Researcher: How does a nanobody grip a surface that mixes exposed loop backbone, hydrophobic isoleucines, histidines and helical side chains of both charges? That is the problem at this site on a recombinase.

The target sequence, possibly one domain of the protein, is: MNKAEKEHMRRVAELGCIICGQPAELHHINNSTMGKRSSNYEVIPLCHIHHRNGGFGIAIHAGLRTWQENHGYEKDLLEEVKKRLELL

The starting nanobody is: QVQLQESGGGLVQAGGSLRLSCAASERISSFNSMGWYRQAPGKEREFVATITSEGPTLYADSVKGRFTISRDNAKNTVYLQMNSLKPEDTAVYYCAAFRRLTFLSYFYWGQGTQVTVSS

Backbone model:
Amino acid sequence: MNKAEKEHMRRVAELGCIICGQPAELHHINNSTMGKRSSNYEVIPLCHIHHRNGGFGIAIHAGLRTWQENHGYEKDLLEEVKKRLELL
Amino acid sequence: QVQLQESGGGLVQAGGSLRLSCAASERISSFNSMGWYRQAPGKEREFVATITSEGPTLYADSVKGRFTISRDNAKNTVYLQMNSLKPEDTAVYYCAAFRRLTFLSYFYWGQGTQVTVSS
């Protein structure tokens, strides 16, 4: 991971959860079908509730399809993150 | 304009309880989350508790089991029940509300209320 990627990931984490604003983890969007690691630029910030622990329909890892129906598609949220970083 | 007004702070002995209130000038159901942060002198502001619009709550590890966040949508108010208070809980407590828009997000902050826990 290069210096630019580390800085990007730090800035994304500092945004807070894109859904609720609380302290966030980084979620690599599901864009890989080949077993390679996701790009470190393809991350969105989610708190532990919206990332892993909030149950079906609340945590992205508990059901991506339903989560996207509730909160938006991962690619659209990634663009939202990029726009928020530009406004900083 | 969103305005948040905290109340219920004060001086309390260790082991005691306080209940903080945060009244919002808008319907609290319009925020994606509302909650509490605190800042002690010489320290960074830290997360305390939040309640999300979907219902789940989050707590900092330092307050789990002692603090309970709740809301009353009809009164446009969020509460923090603080039990078993410790001197380390001494801080200014800020109400916060988070709103997510398509291209922007905003935190709104109250002015803060002092909580002082004496030994």

Modeller: It has to bury nonpolar surface while finding partners for the polar groups it covers. All structures and outcomes here are computed, and none is measured. Numbering runs sequentially along each chain, not by an antibody scheme. Every replacement is in the binder, and each variant is built on and compared with the best design so far, the reference.

Researcher: Is E to T at position 54, with L to H at position 101, a downgrade?

Modeller: Yes, a predicted downgrade. In the reference, E54 in CDR2 hydrogen-bonds to target H50 and H71, while L101 in CDR3 only grazes target E80 and R84. The variant has no reliable pose. Threonine may be too short to reach the histidines, but the two effects cannot be separated.

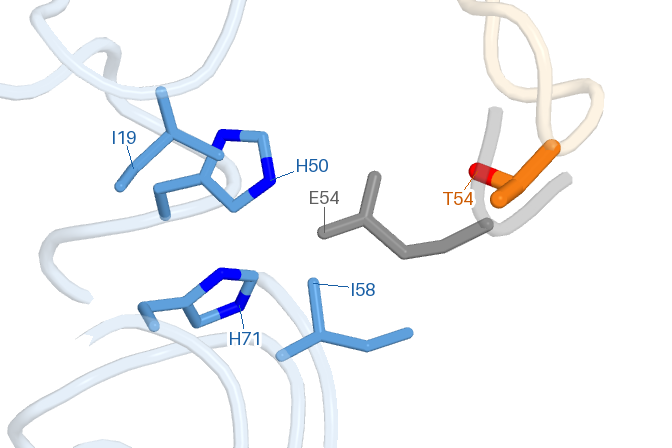
E to T at position 54, with the old side chain gray, the new one orange, and target residues including H50 and H71 blue. Throughout, dashed lines are the polar contacts of just the one model drawn; the text follows the consensus of the predictions, so the two can differ.

Researcher: Is S to R at position 33, with F to Y at position 103, beneficial, detrimental or neutral?

Modeller: Strongly detrimental, as modelled. S33 in CDR1 hydrogen-bonds to target Q22 and the C20 backbone, and binder F103 rests against target K83. No dependable pose emerges. Arginine could crowd the space serine fills, though the tyrosine may contribute.

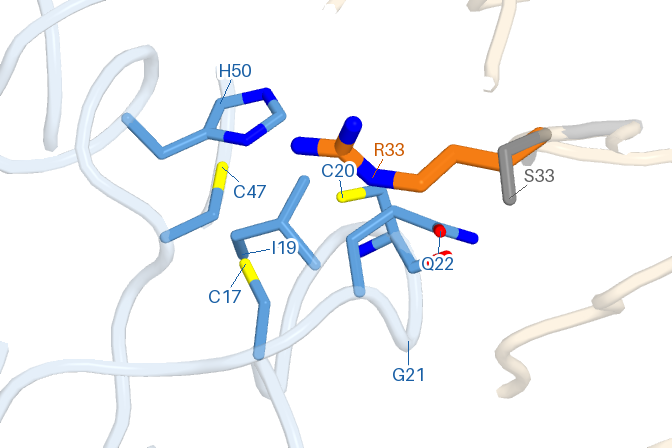
S to R at position 33, overlaid on the reference pose near target C20 and Q22.

Researcher: Does L to D at position 58, with T to R at position 102, compromise recognition?

Modeller: No, predicted recognition improves greatly, and both replacements enter the reference. Binder L58 lies against target Q22, C47, H48 and I49. Aspartate keeps the I49 contact and hydrogen-bonds to H48, and binder T52 now meets I49 too. Position 102 only skims target E80 either way, so the contacts suggest that a polar partner for the histidine matters more.

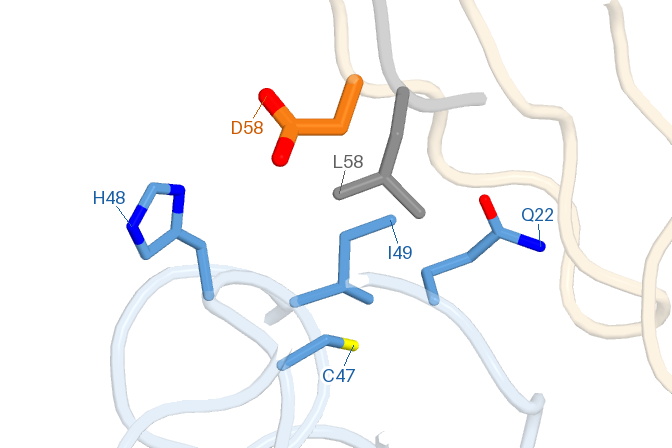
L to D at position 58, beside target Q22, C47, H48 and I49.

Researcher: Does T to Y at position 57, with R to P at position 100, gain or lose affinity?

Modeller: It loses much predicted affinity. Binder T57 hardly meets target I49, but R100 hydrogen-bonds to the target's I18 backbone, lies against I19 and forms a salt bridge with E80. Proline can supply neither polar interaction and may bend CDR3, although the variant cannot be placed reliably enough to tell.

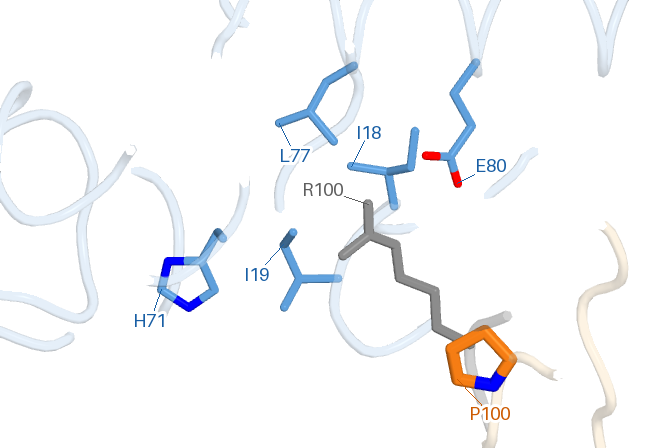
R to P at position 100, overlaid on the reference pose near target I18, I19 and E80.

Researcher: Should S to G at position 33 count as a downgrade?

Modeller: Yes, a computed downgrade. Glycine loses serine's hydrogen bonds to target C20 and Q22. Binder framework residues Y37 and F47 also lose their hold on Q22, so the small hydroxyl seems to organize its surroundings.

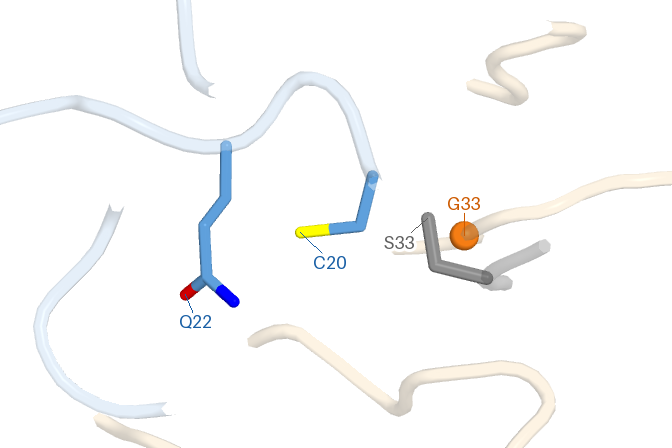
S to G at position 33, beside target C20 and Q22.

Researcher: Which label fits E to D at position 54?

Modeller: Detrimental, by a large predicted margin. Binder E54 hydrogen-bonds to target H50 and H71 and rests against H50 and I58. Aspartate keeps the charge but is a methylene shorter, and no trustworthy pose remains. I infer that reach matters here.

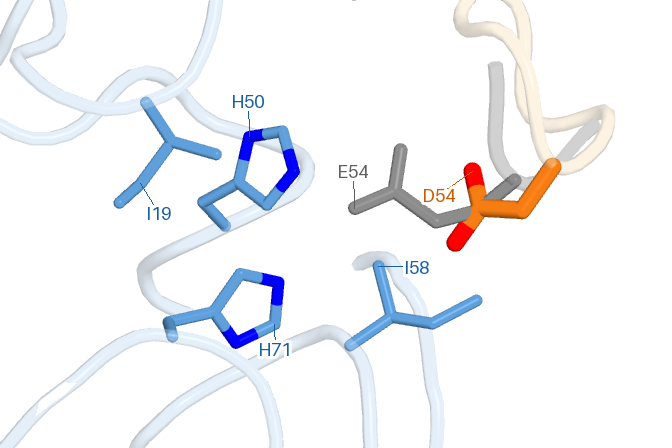
E to D at position 54, overlaid on the reference pose near target H50, I58 and H71.

Researcher: Does recognition suffer with N to Y at position 32 and R to M at position 100?

Modeller: Yes, modelled recognition suffers. Binder N32 brushes target I19 and C20, while tyrosine finds no lasting contact. Methionine lies along target I18 through G21 without arginine's hydrogen bond or salt bridge. The pose shifts: binder T50 gains a hydrogen bond to target Q22, but binder Y37 loses its own, and S33 loses its bond to the target backbone. The new contacts apparently do not repay the losses.

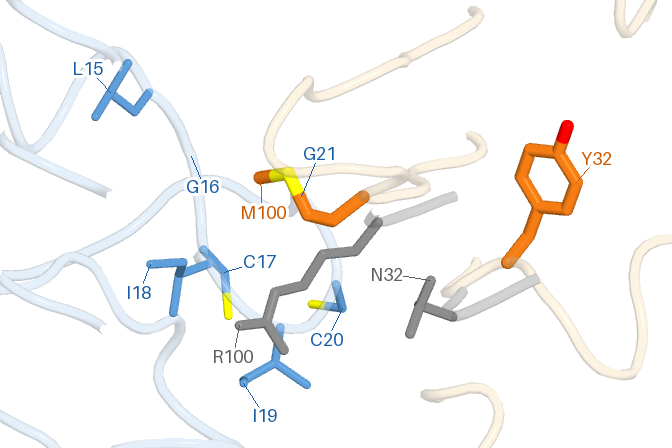
R to M at position 100 and N to Y at position 32, along target L15 through G21.

Researcher: What happens to affinity with T to I at position 50 and F to L at position 107?

Modeller: Predicted affinity falls sharply. Isoleucine keeps threonine's contact with target Q22 and adds C20, but binder S33 and Y37 stop hydrogen-bonding to Q22. Leucine loses phenylalanine's contact with target G21. Either disturbance could be responsible.

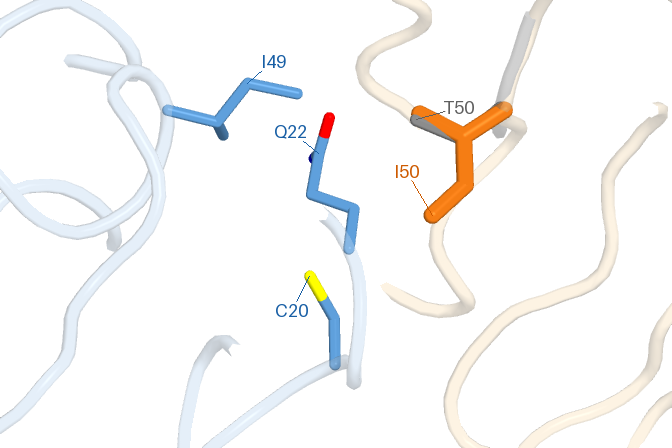
T to I at position 50, beside target C20, Q22 and I49.

Researcher: Is F to I at position 98, with R to F at position 100, a step down?

Modeller: Yes, a large one in the predictions. Binder F98 covers target C20 and G21, where a flat ring plausibly suits the exposed backbone. The variant removes that ring along with R100's capacity to pair with target E80. Without a credible pose, neither replacement can be singled out.

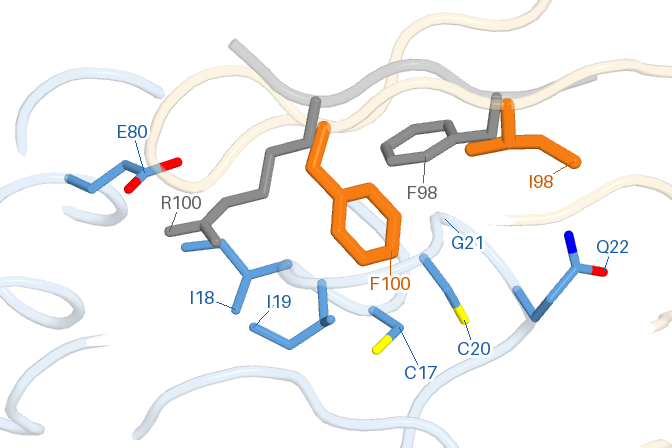
R to F at position 100 and F to I at position 98, overlaid on the reference pose near target C17 through Q22 and E80.

Researcher: How would you label P to G at position 56, with L to E at position 101?

Modeller: Detrimental, as computed. Binder P56 sits against target I49 and I58, whereas glycine scarcely reaches I49. Position 101 only grazes target E80 before and after. Lost hydrophobic contact and a looser CDR2 are plausible causes, though an acid near E80 may also cost something.

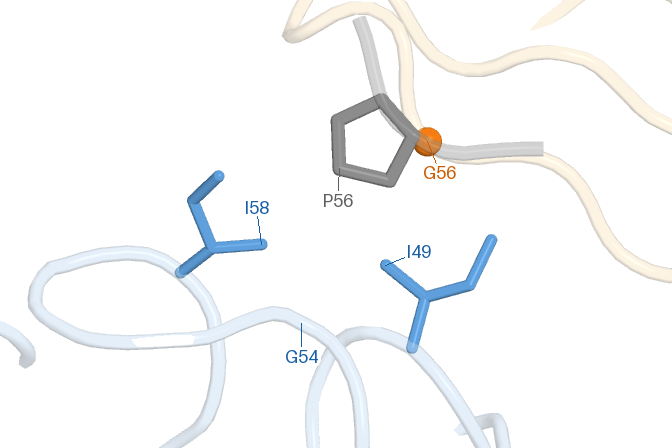
P to G at position 56, beside target I49, G54 and I58.

Researcher: Does T to V at position 52, with F to R at position 107, compromise recognition?

Modeller: No, predicted recognition improves, and both are carried forward. Valine swaps threonine's hydroxyl for a methyl, keeping contact with target C20 and I49 and adding H50. Arginine hydrogen-bonds to the backbone of target G21, which phenylalanine simply leans on. Binder T50 also gains a hydrogen bond to target Q22, while binder F47 loses contact there. Either replacement could supply the benefit.

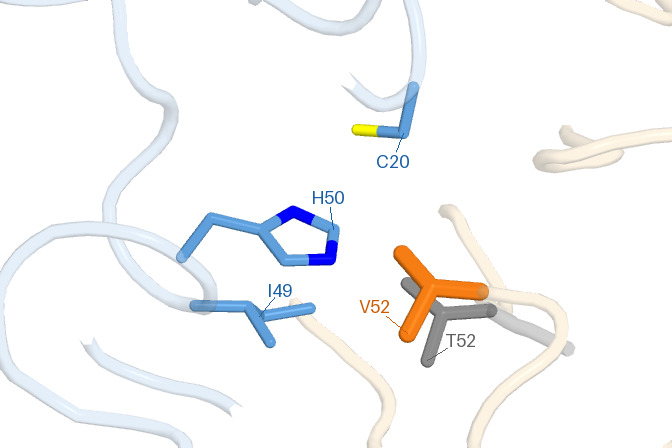
T to V at position 52, beside target C20, I49 and H50.

Researcher: Does R to Y at position 100 gain or lose affinity?

Modeller: It loses a great deal of predicted affinity. Tyrosine hydrogen-bonds to the backbone of target C17 and I18, lies against I18, I19 and R84, and removes a positive charge near R84. That looks attractive, but the salt bridge to target E80 is gone. The charge pair appears to be worth more than those gains.

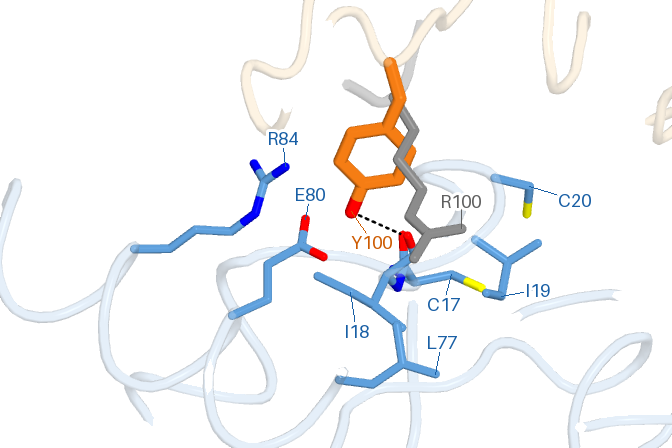
R to Y at position 100, near target C17, I18, I19, E80 and R84.

Researcher: Is D to S at position 58 a downgrade?

Modeller: Yes, a modelled downgrade. Serine still hydrogen-bonds to target H48, but its packing moves from I49 to H48. A hydrogen bond alone seems insufficient, so aspartate's charge or its fit against target I49 probably helps.

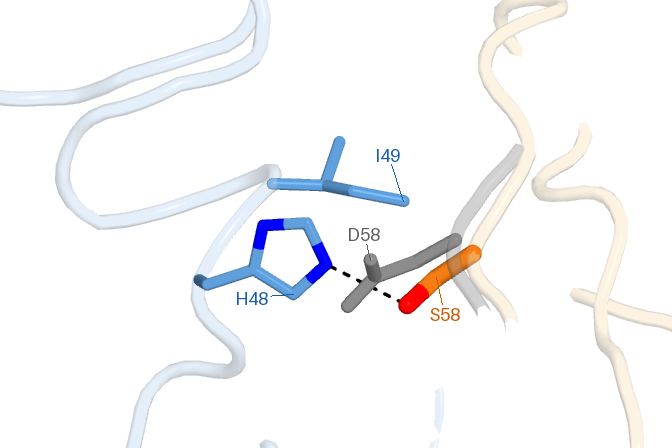
D to S at position 58, beside target H48 and I49.

Researcher: Choose a label for D to L at position 58, with F to G at position 103.

Modeller: Severely detrimental in the predictions. Leucine cannot make aspartate's hydrogen bond to target H48, and glycine removes the ring lying against target E80 and K83. The variant has no convincing pose, and both losses may count.

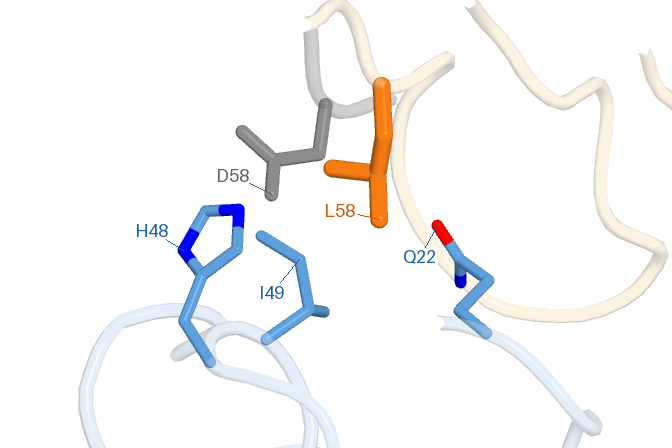
D to L at position 58, beside target Q22, H48 and I49.

Researcher: Does S to A at position 105 impair recognition?

Modeller: No, computed recognition improves, and alanine joins the reference. It gives up serine's hydrogen bond to target R84 and hardly contacts that residue. However, binder R100 is no longer close to R84's like charge, and binder R107 gains a hydrogen bond to the target's L15 backbone. Releasing R84 may ease repulsion, making the benefit indirect.

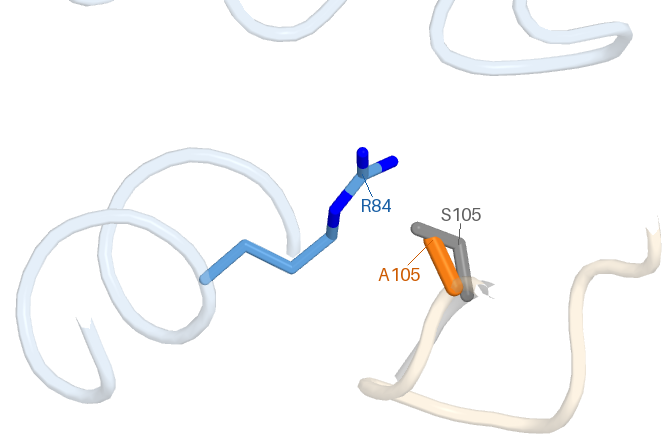
S to A at position 105, beside target R84.

Researcher: Does affinity rise or fall with R to F at position 100 and A to E at position 105?

Modeller: It is predicted to fall. Glutamate forms a salt bridge with target R84, and phenylalanine spreads over I18 through G21 and R84. Arginine's bonds to target E80 and the I18 backbone disappear, and the new charge pair apparently does not fully compensate.

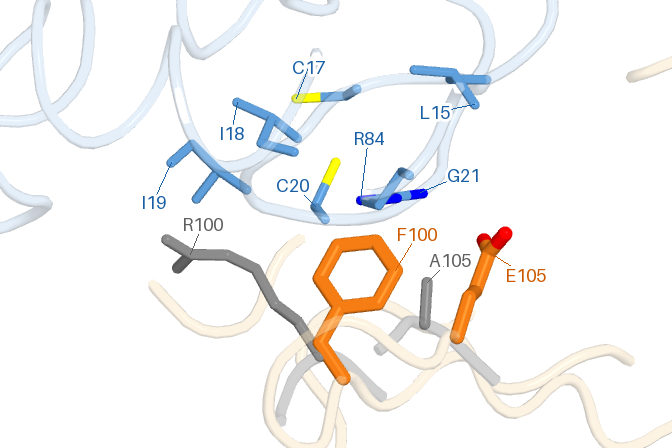
R to F at position 100 and A to E at position 105, near target I18 through G21 and R84.

Researcher: Is D to L at position 58 a downgrade on its own?

Modeller: Yes, a large predicted downgrade. With aspartate's hydrogen bond to target H48 unavailable, no reliable pose remains. This isolates position 58 and suggests that aspartate drives much of its earlier joint gain with binder R102.

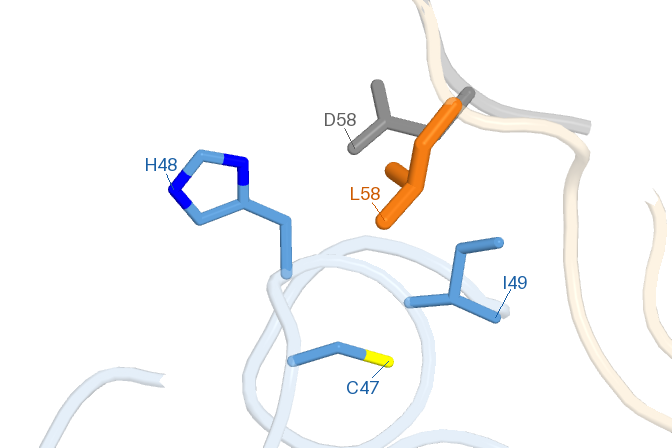
D to L at position 58, overlaid on the reference pose near target C47, H48 and I49.

Researcher: Is F to S at position 98, with R to N at position 107, beneficial, detrimental or neutral?

Modeller: Strongly detrimental, as modelled. Serine hydrogen-bonds to the target's C20 backbone but loses the ring's cover of C20 and G21. Asparagine loses arginine's backbone bonds to target L15 and G21. Farther away, binder E54 and D58 lose their bonds to target H71 and H48, respectively, suggesting that the disruption spreads across the interface.

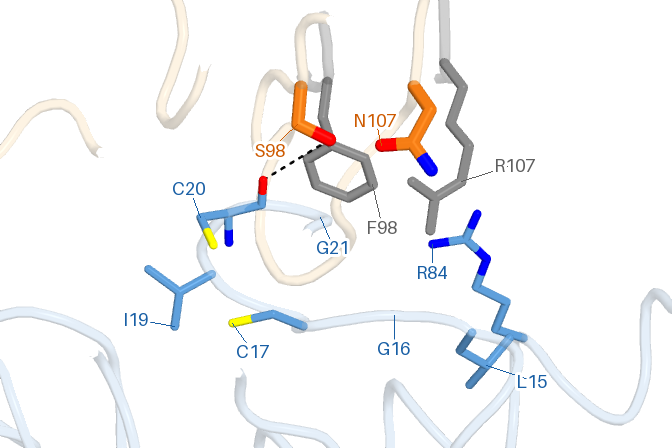
F to S at position 98 and R to N at position 107, near target L15, C20 and G21.

Researcher: Which design is best overall?

Modeller: The one carrying V52, D58, R102, A105 and R107, which is predicted to bind far better than the start.

Its sequence is: QVQLQESGGGLVQAGGSLRLSCAASERISSFNSMGWYRQAPGKEREFVATIVSEGPTDYADSVKGRFTISRDNAKNTVYLQMNSLKPEDTAVYYCAAFRRLRFLAYRYWGQGTQVTVSS

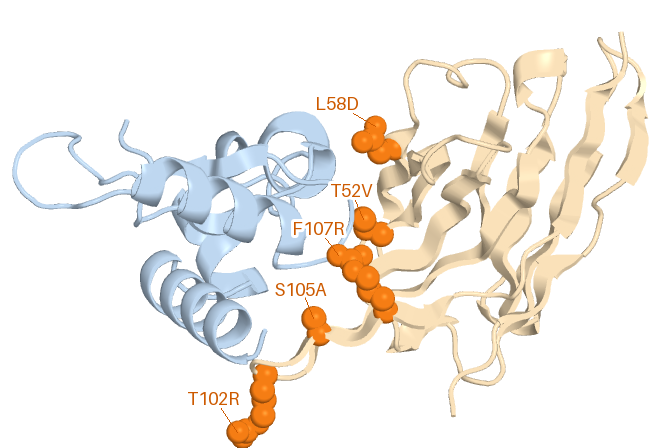
The whole final complex, with the target pale blue, the binder pale orange and side chains that differ from the start as orange spheres.

Researcher: What does this target want from a binder?

Modeller: The predictions favor polar partners with the proper reach, set among compact hydrophobic contacts. Facing the target's histidines, they favor glutamate at binder position 54 and aspartate at 58, with V52 and P56 against target I49. At 100 they favor arginine, which links the target's I18 backbone to E80.

Around target Q22, the favored binder keeps the hydroxyls of S33, Y37 and T50. Its F98 covers target C20 and G21, its R107 reaches the loop backbone, and its F103 rests on the helix at target E80 and K83. Positions 50, 52, 56, 98, 103 and 107 change only in pairs, and 37 never changes, so those preferences are less certain. At 105, alanine is favored over serine.

The predictions argue against shortening E54, removing the S33 side chain, putting leucine or serine at 58, or trading R100's salt bridge for more packing.